# Mutations in a minibinder directed at a YbjN domain-containing protein

The binder covers a surface of the target, a YbjN domain-containing protein from Alphaproteobacteria, where an exposed β-strand edge lies beside a helix. Leucine-rich hydrophobic surface spans the two, flanked by polar groups and arginines. The binder is a 76-residue minibinder whose fifth strand pairs with that edge.

Target sequence: MSDMTIASLTLDELRELVQQAGYRVETATDPVAAVPYLRSATSGLSFDIRPGSRLAGEGEARFVDIALVCVLQIGGEAPAELINGWNVARRFARLQSGGAFVALCMDVSAVGGVTRAHLRAQIEVWDRLVQDLVVYLREGLRAPAAAPAPR

Starting binder sequence: PKIYNFTVKGKEIDDNLYTAHLSSEEDGLEGTVLALFDDDNKVLFSNVDLYGNYHVKILSVKLMKDGILKVKVEVD

The predicted pose of the binder on its target:
Amino acid sequence: MSDMTIASLTLDELRELVQQAGYRVETATDPVAAVPYLRSATSGLSFDIRPGSRLAGEGEARFVDIALVCVLQIGGEAPAELINGWNVARRFARLQSGGAFVALCMDVSAVGGVTRAHLRAQIEVWDRLVQDLVVYLREGLRAPAAAPAPR
Amino acid sequence: PKIYNFTVKGKEIDDNLYTAHLSSEEDGLEGTVLALFDDDNKVLFSNVDLYGNYHVKILSVKLMKDGILKVKVEVD
């Protein structure tokens, strides 16, 4: 299994991969779309693991990519400079804002075939970025009107 | 949807950054909260993770004296 190329995943295969990487995983259902996704947490922050592009075909759904999404509720609209500062200085995951929320988003593709080790490493990159985001927001949200020394 | 109110002892894991375990006797609801506060104890950001197939809307997170967190959520 560890030497095999993975080009798509079912939800159950994705859950097993994430669990074997050491994360608690729960299956959740989008109440509007009635589609399942996974929920996990790191560093006390919950995040979603959402299946992405679906292969055509009958039977159990298979996905060729996933989206990792961590949402934080903040006390007001995030300054555009705070959001852009992350995106200029950081790779691999984008920061987005909407209303009183910010979301860190990372897409992981298996298109073309990847190893299981590659997918696990992407989850570890995600974990580090979530930790970095906490530090970034802590510095950037402390002062009203202006954040000290943005990155 | 159902409203839950938690009053729990938070753990300060870094300056003004608190985490706590959330539990409700009703239906064995369990989870965690992470919240950052400013020096006036106003929440700067928060995240609530309830274990299981739950969809959570954070209504308020407050830091009280002695590190007590009051967390109010709406759960579908």
């Amino acid at each position: 299994m560890s030497d095999m190329t993975i080009a798509s995943l079912t939800l159950d295969e994705l859950r097993e991969l994430v669990q074997q990487a050491g994360y608690r995983v729960e299956t959740a259902t989008d109440p509007v779309a009635a589609v399942p996704y996974l929920r996990s947490a790191t560093s006390g922050l919950s995040f979603d693991i959402r299946p992405g592009s679906r292969l055509a075909g009958e039977g159990e759904a298979r996905f060729v990519d996933i989206a990792l999404v961590c949402v934080l509720q903040i006390g007001g609209e995030a300054p555009a400079e705070l959001i852009n500062g992350w995106n200029v200085a950081r790779r691999f995951a984008r920061l987005q804002s909407g209303g009183a929320f910010v979301a860190l988003c990372m897409d992981v593709s298996a298109v073309g075939g990847v190893t299981r080790a590659h997918l696990r490493a992407q989850i570890e990159v995600w974990d580090r970025l979530v930790q970095d985001l906490v530090v970034y927001l802590r510095e950037g949200l402390r002062a009203p009107a202006a954040a000290p020394a943005p990155r | 949807p159902k409203i839950y109110n938690f009053t729990v002892k938070g753990k300060e894991i870094d300056d003004n950054l608190y985490t706590a375990h959330l539990s409700s006797e009703e239906d064995g609801l369990e989870g965690t909260v992470l919240a950052l506060f400013d020096d006036d104890n106003k929440v700067l950001f928060s995240n609530v993770d309830l274990y299981g197939n739950y969809h959570v809307k954070i209504l308020s997170v407050k830091l009280m004296k002695d590190g007590i967190l009051k967390v109010k959520v709406e759960v579908d």

All structures and binding effects described here are predicted by computation, and none has been measured. Each design is made from, and compared with, the best binder so far, called the template. Mutations always refer to the binder.

## 1. F45L/S46A/N47F/I58H

Set against the starting template, the F45L/S46A/N47F/I58H design is predicted to bind far less well. In the template, binder Phe45 rests on target Leu72, Ile74 and Leu137, while binder Asn47 hydrogen-bonds to the backbone of target Ser46 and Val71. Binder Ser46 and Ile58 engage target Gln73. Losing the ring at 45 and the amide at 47 may be costly, but the design cannot be placed reliably on the target, and no mutation is isolated.

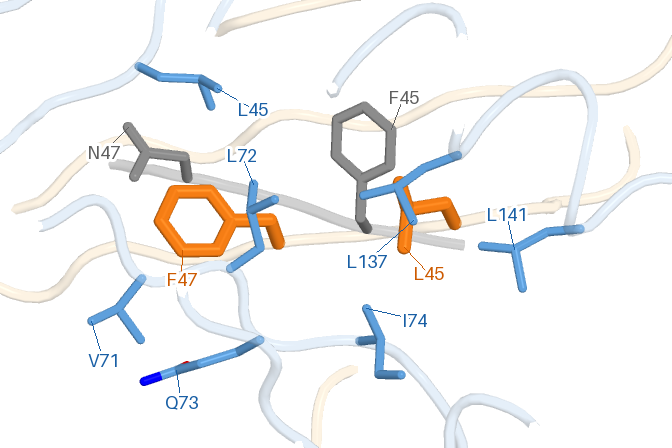
F45L and N47F near target Leu45, Val71, Leu72 and Leu137, with old side chains in gray, new ones in orange and target residues in blue. Dashes in these pictures mark polar contacts in a single prediction; only those that persist from model to model count as bonds in the text.

## 2. N47Q

With N47Q, predicted binding improves greatly. Like asparagine, the glutamine on binder strand 5 hydrogen-bonds to the backbone of target Ser46 and Val71 and lies against target Leu45, Ser46 and Leu72, although it gives up the bond to the serine side chain.

Nearby, binder Phe45 reaches target Val134, and binder Asp49 gains a salt bridge to target Arg39 and a hydrogen bond to target Ser46. Binder Leu44 loses its backbone pairing with target Gly75, and binder Tyr51 leaves target Arg24. The extra methylene plausibly lets the strand settle more favorably while keeping its amide anchored. This design becomes the template.

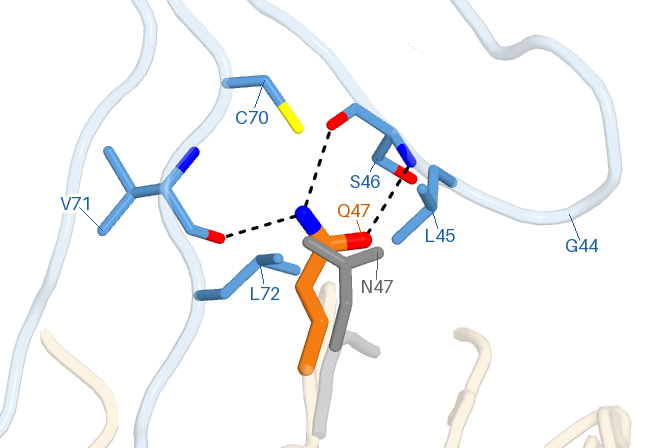
N47Q beside target Leu45, Ser46, Val71 and Leu72.

## 3. L34Y/F45Y/Q47T/G52L

The computed verdict on L34Y/F45Y/Q47T/G52L is that it strongly destabilizes binding. No dependable bound arrangement emerges, so only the old contacts offer clues. Threonine is probably too short to reproduce the bonds from binder Gln47 to the target backbone, and F45Y brings a hydroxyl to a hydrophobic patch. L34Y adds bulk beside target Gly44 and Leu45, while G52L removes a flexible loop glycine near target Arg39.

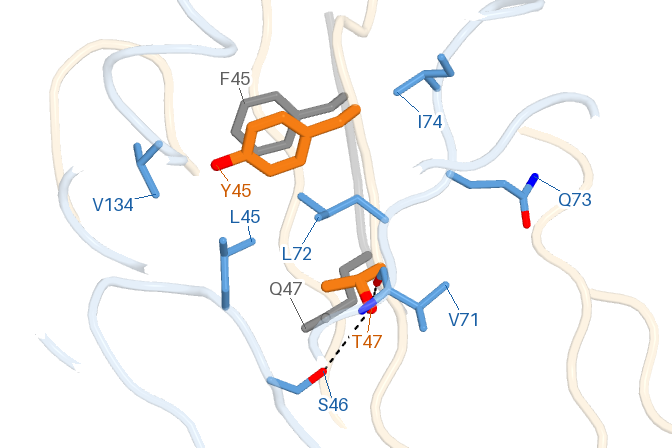
F45Y and Q47T with target Leu45, Ser46, Val71, Leu72 and Val134.

## 4. I13N/S46L/Q47T/I58L

For modelled binding, I13N/S46L/Q47T/I58L is highly detrimental. In the template, binder Ile13 only grazes target Ser43, and binder Ser46 and Ile58 bond to target Gln73 through their backbones, which other residues could also supply. Loss of the Gln47 amide, shared with design 3, is therefore the leading suspect, though the new complex is too uncertain to confirm it.

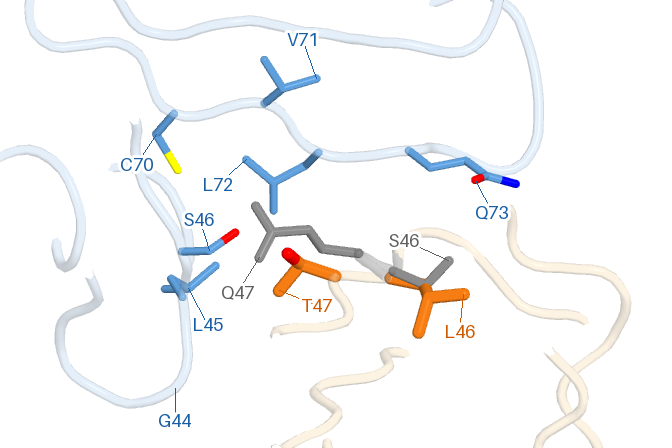
Q47T and S46L near target Ser46, Val71, Leu72 and Gln73.

## 5. I13V/D49V/N53P/H55T

With I13V/D49V/N53P/H55T introduced, predicted affinity holds steady. Binder Val49 packs against target Arg39 in place of the salt bridge. Binder Pro53 lacks the asparagine's hydrogen bond to the backbone of target Thr29, binder Thr55 only brushes target Pro31, and binder Val13 makes no lasting contact. The lost interactions seem either modest in value or offset by the new packing. The template is retained.

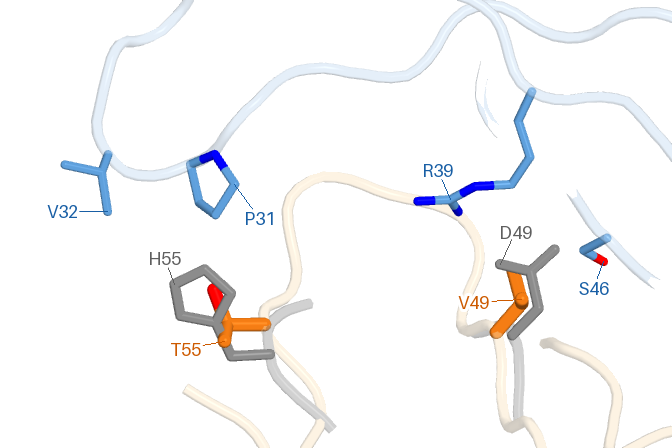
D49V and H55T with target Pro31, Val32, Arg39 and Ser46.

## 6. Q47M

Compared with the template, the Q47M design is far inferior in predicted binding. Methionine still lies against target Leu45, Ser46 and Leu72, but cannot make the amide's hydrogen bonds to the backbone of target Ser46 and Val71. A new bond from the backbone of binder Leu50 to target Arg39 does not compensate. Because this single mutation preserves packing and approximate length, it points to hydrogen bonding as the key contribution of Gln47. Covering backbone polar groups without giving them a partner is generally costly.

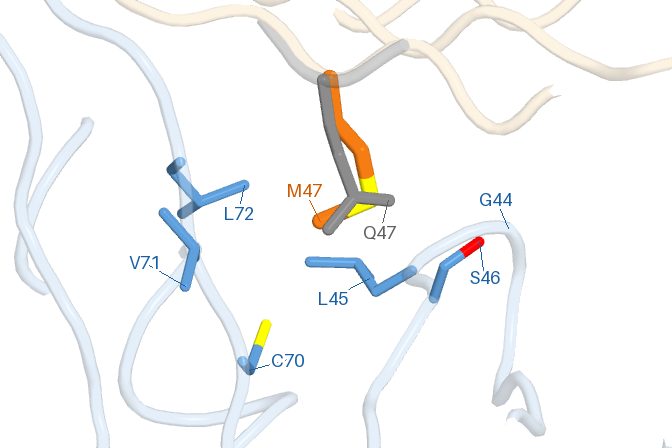
Q47M beside target Leu45, Ser46, Val71 and Leu72.

## 7. D49W

With D49W, computed binding is essentially unchanged. Binder position 49, on strand 5, trades its salt bridge to target Arg39 and hydrogen bond to target Ser46 for packing against target Glu26 and Arg39. Binder Tyr51 meanwhile loses contact with that glutamate. An indole can lie favorably along an arginine, which may balance the lost charge pairing. The template keeps Asp49.

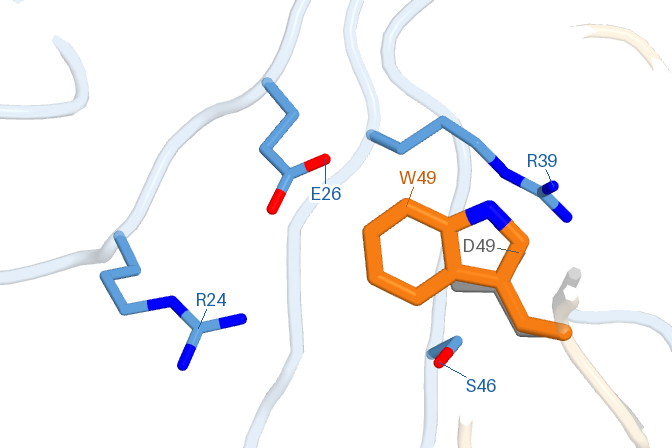
D49W among target Arg24, Glu26, Arg39 and Ser46.

## 8. L34N/H55T

For L34N/H55T, the predicted effect on binding is stabilizing. On binder strand 4, Asn34 keeps the leucine's contacts with target Gly44 and Leu45 and adds a hydrogen bond to the glycine backbone. Binder Thr55 makes less contact with target Pro31 than histidine does, and binder Phe45 shifts from target Val134 to target Leu45. Since H55T also appears in the neutral design 5, L34N is the likelier contributor, although it is not tested alone. Both mutations enter the template.

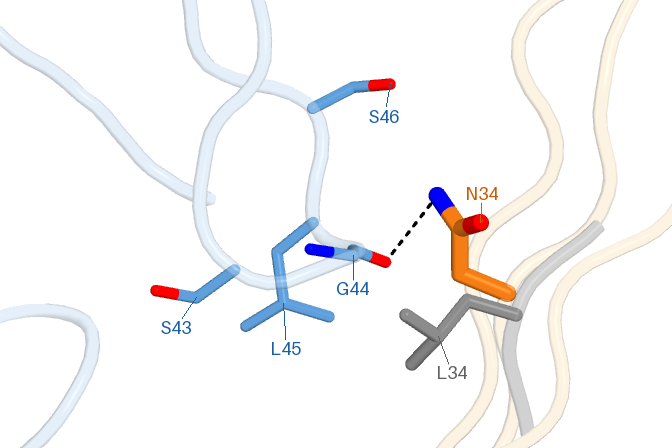
L34N beside target Ser43, Gly44, Leu45 and Ser46.

## 9. S46V

S46V is expected to be neutral for binding. Binder position 46 pairs with target Gln73 backbone to backbone, and valine, a good strand former, preserves that bond. The hydrogen bond from binder Asp49 to target Ser46 disappears without evident cost. The mutation is not carried forward.

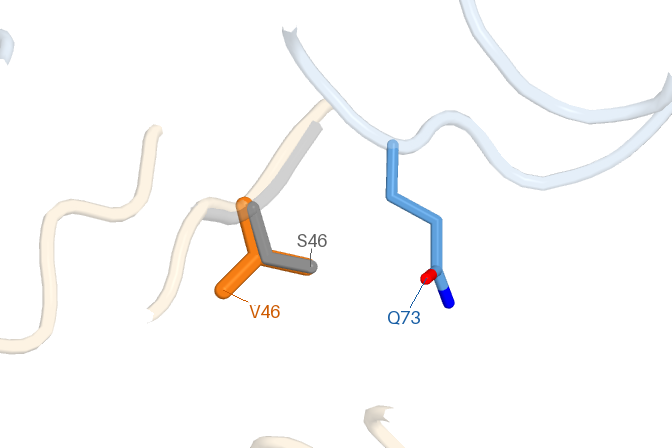
S46V opposite target Gln73.

## 10. I13G/L44F/F45V/Q47F

Once I13G/L44F/F45V/Q47F is introduced, modelled affinity falls sharply. In the template, binder Phe45 sits among target Leu45, Leu72, Leu137 and Leu141, binder Leu44 also meets target Leu141, and binder Ile13 touches target Gly44. Valine would fill less of the leucine patch, and phenylalanine at 47 cannot replace the amide's bonds. Either could contribute, but no trustworthy complex is obtained.

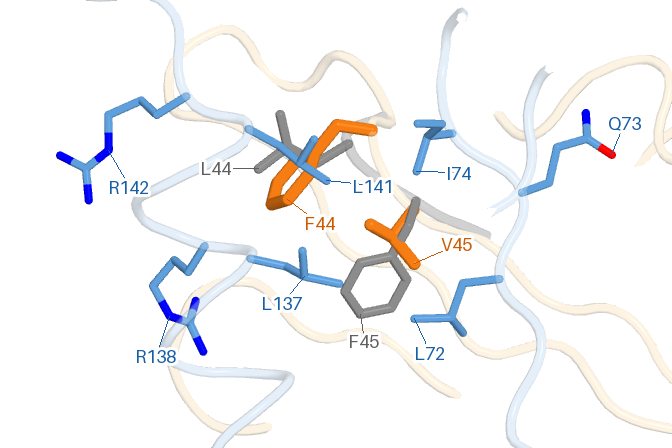
L44F and F45V, laid onto the earlier design's pose, near target Leu72, Ile74, Leu137 and Leu141.

## 11. S46T/D49W

The S46T/D49W design is indistinguishable from the template in predicted binding. Binder Thr46 maintains the backbone pairing with target Gln73, and binder Trp49 leans on target Arg39 instead of forming a salt bridge. This agrees with the tolerance seen in designs 7 and 9, and the template stands.

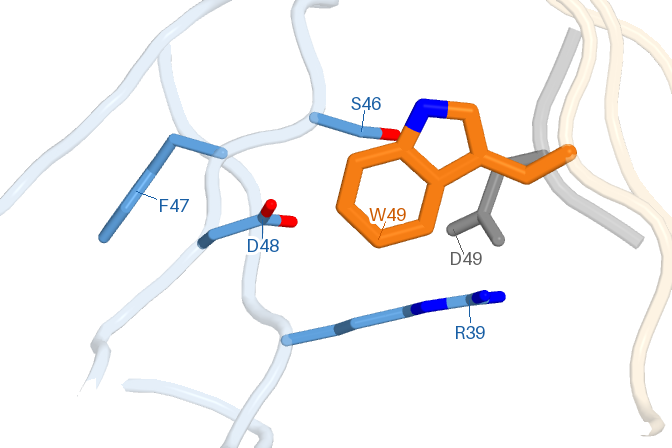
D49W with target Arg39, Ser46, Phe47 and Asp48.

## 12. N34Q/T55H

With N34Q/T55H, predicted binding holds steady. Binder Gln34 touches target Leu45 but loses the hydrogen bond to target Gly44. Binder His55 regains contact with target Pro31, and binder Asn53 meets target Ala28. These changes may cancel, or the Gly44 bond may matter less than simply having a polar residue at 34. The template keeps Asn34 and Thr55.

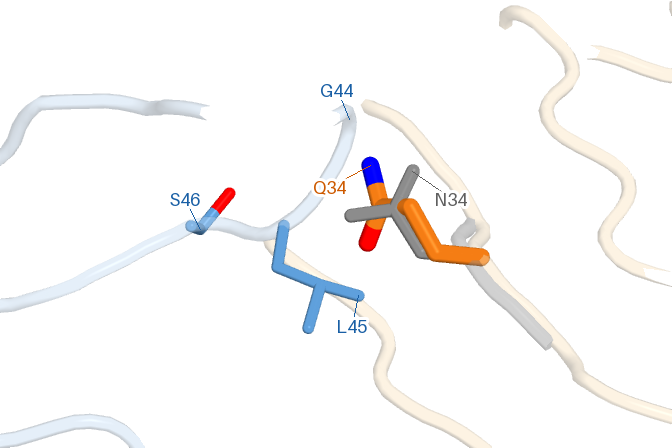
N34Q beside target Gly44, Leu45 and Ser46.

## 13. I13N/S46V

The computed verdict on I13N/S46V is neutral for binding. On binder strand 2, Asn13 largely withdraws from target Gly44, while binder Val46 keeps the pairing with target Gln73 and binder Leu17 gains contact with target Val134. Neither mutation is adopted, but the result suggests that I13N is not the main liability in design 4.

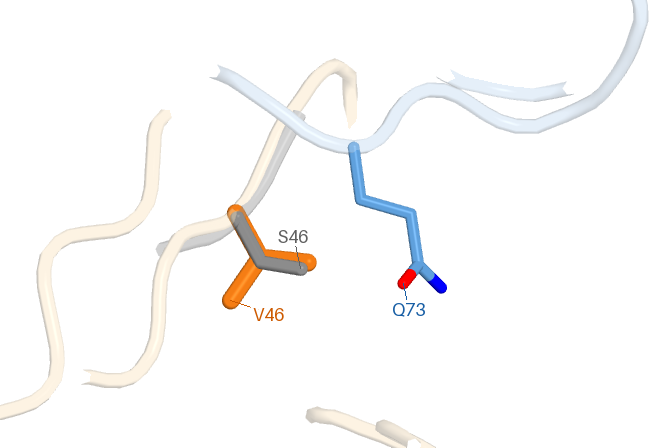
S46V next to target Gln73.

## 14. D14N

For predicted binding, D14N is neutral. The salt bridge from binder Asp14, on strand 2, to Arg138 on the target helix becomes a hydrogen bond, and binder Leu17 picks up target Val134. An uncharged polar partner apparently suffices here, perhaps because water weakens charge pairs at the rim of an interface. Asp14 stays in the template.

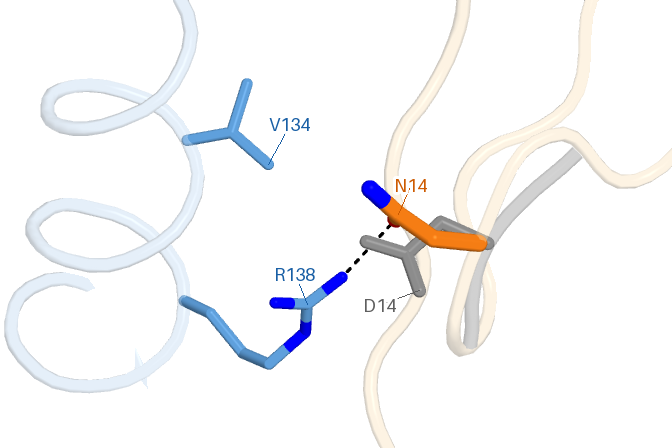
D14N near target Val134 and Arg138.

## 15. I13Q/I58K

With I13Q/I58K in place, computed affinity stays about level. Binder Gln13 contacts target Gly44 as isoleucine does. On binder strand 6, Lys58 loses the packing and backbone hydrogen bond to target Gln73, but the backbone of binder Leu59 takes over the bond, which may explain the tolerance. The template is unchanged.

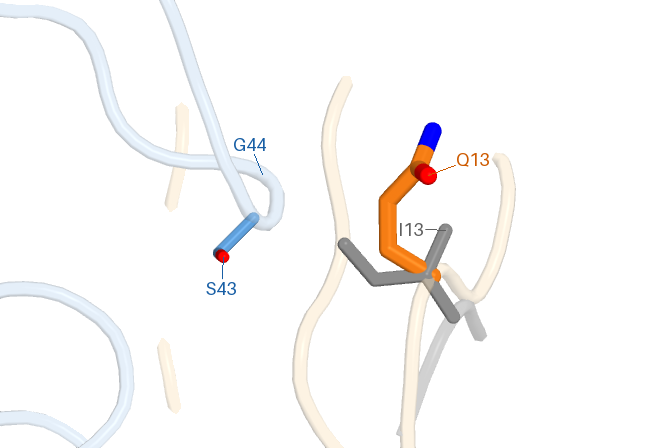
I13Q beside target Ser43 and Gly44.

## 16. D15E/K42E/D49V/L50M

Set against the template, the D15E/K42E/D49V/L50M design is superior in predicted binding. In a binder loop, Glu15 keeps its backbone hydrogen bond to target Arg138 and adds packing against it. Binder position 42 has no persistent target contact before or after.

On strand 5, binder Val49 gives up the aspartate's polar bonds but stays against target Arg39. The backbone of binder Met50 now hydrogen-bonds to that arginine, and the backbone of binder Gly52 bonds to target Glu26. A closer fit at this end of the strand, with the added packing on Arg138, could account for the gain, although no single mutation can be credited. All four enter the template.

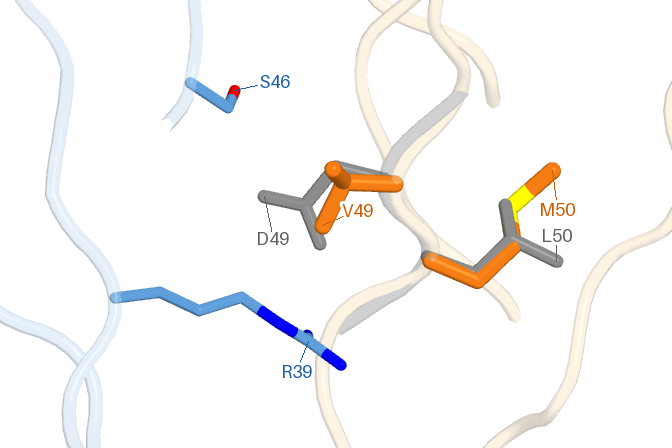
D49V and L50M with target Arg39 and Ser46.

## 17. E15D/N34L/Q47N/V49D

With E15D/N34L/Q47N/V49D, which restores four starting residues, predicted binding weakens greatly. Binder Asp15 scarcely reaches target Arg138, and binder Leu34 lacks the hydrogen bond to target Gly44. Binder Asn47 still bonds to the target backbone but loses contact with target Leu72. Salt bridges from binder Asp49 to target Arg24 and Arg39, and a new contact from binder Leu44 to target Arg142, do not make up the difference. Design 2 suggests that shortening residue 47 explains much of the loss.

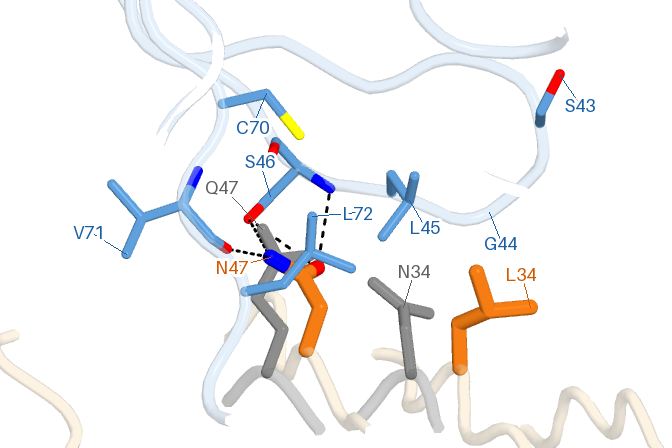
Q47N and N34L near target Gly44, Leu45, Ser46, Val71 and Leu72.

## 18. L17W/L36Q/V49L/M50Y

For L17W/L36Q/V49L/M50Y, the modelled effect on binding is strongly destabilizing. On binder strand 3, Trp17 spreads over target Gly44, Leu45 and Val134, where leucine makes little contact. Binder Gln36 adds a hydrogen bond to target Arg138, binder Leu49 moves from target Arg39 to target Ser46, and binder Tyr50 keeps the backbone bond to Arg39.

However, binder Glu15 loses its hold on target Arg138, and binder Ile13 leaves target Gly44. The bulky tryptophan may displace this neighboring segment, but the contacts alone do not explain so large a loss. The template is retained.

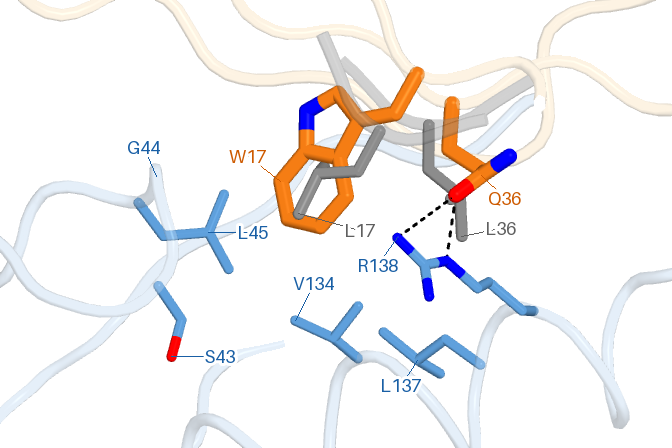
L17W and L36Q with target Gly44, Leu45, Val134 and Arg138.

## The final binder and what the target favors

Design 16 is the best overall and is predicted to bind far better than the starting binder, with a confidently modelled interface. It carries D15E/L34N/K42E/N47Q/D49V/L50M/H55T.

Final binder sequence: PKIYNFTVKGKEIDENLYTAHLSSEEDGLEGTVNALFDDDNEVLFSQVVMYGNYTVKILSVKLMKDGILKVKVEVD

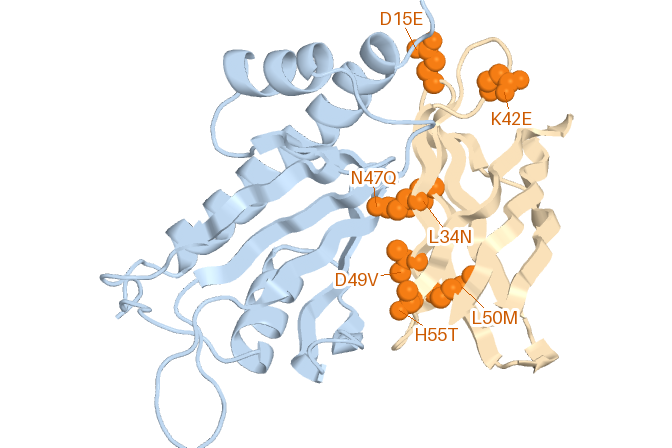
The whole final complex, with the target in pale blue, the binder in pale orange and side chains that differ from the start as orange spheres.

The predictions favor a binder strand that pairs with target Gln73 and presents glutamine at position 47, where its amide reaches the backbone of target Ser46 and Val71. Both length and polarity appear to matter, since asparagine and methionine each fare far worse. Beside it, binder Phe45 and Leu44 cover the target's leucine patch. Keeping Phe45 is prudent, although every design that replaces it also changes position 47.

Around this core, the favored combination has a polar amide at binder position 34 facing target Gly44, and binder Asp14, Glu15 and Leu36 around target Arg138. Binder Val49 and Met50 accompany backbone bonds from that end of the strand to target Arg39 and Glu26. Support for these choices comes mostly from grouped mutations. Binder positions 13, 46, 49, 53, 55 and 58 each tolerate some substitution, and the salt bridges at 14 and 49 are replaceable.

Above all, the predictions disfavor removing or shortening the amide side chain at 47. More tentatively, they argue against shrinking Phe45 or making it polar, and against adding bulk near binder position 17 at the expense of existing contacts with target Gly44 and Arg138.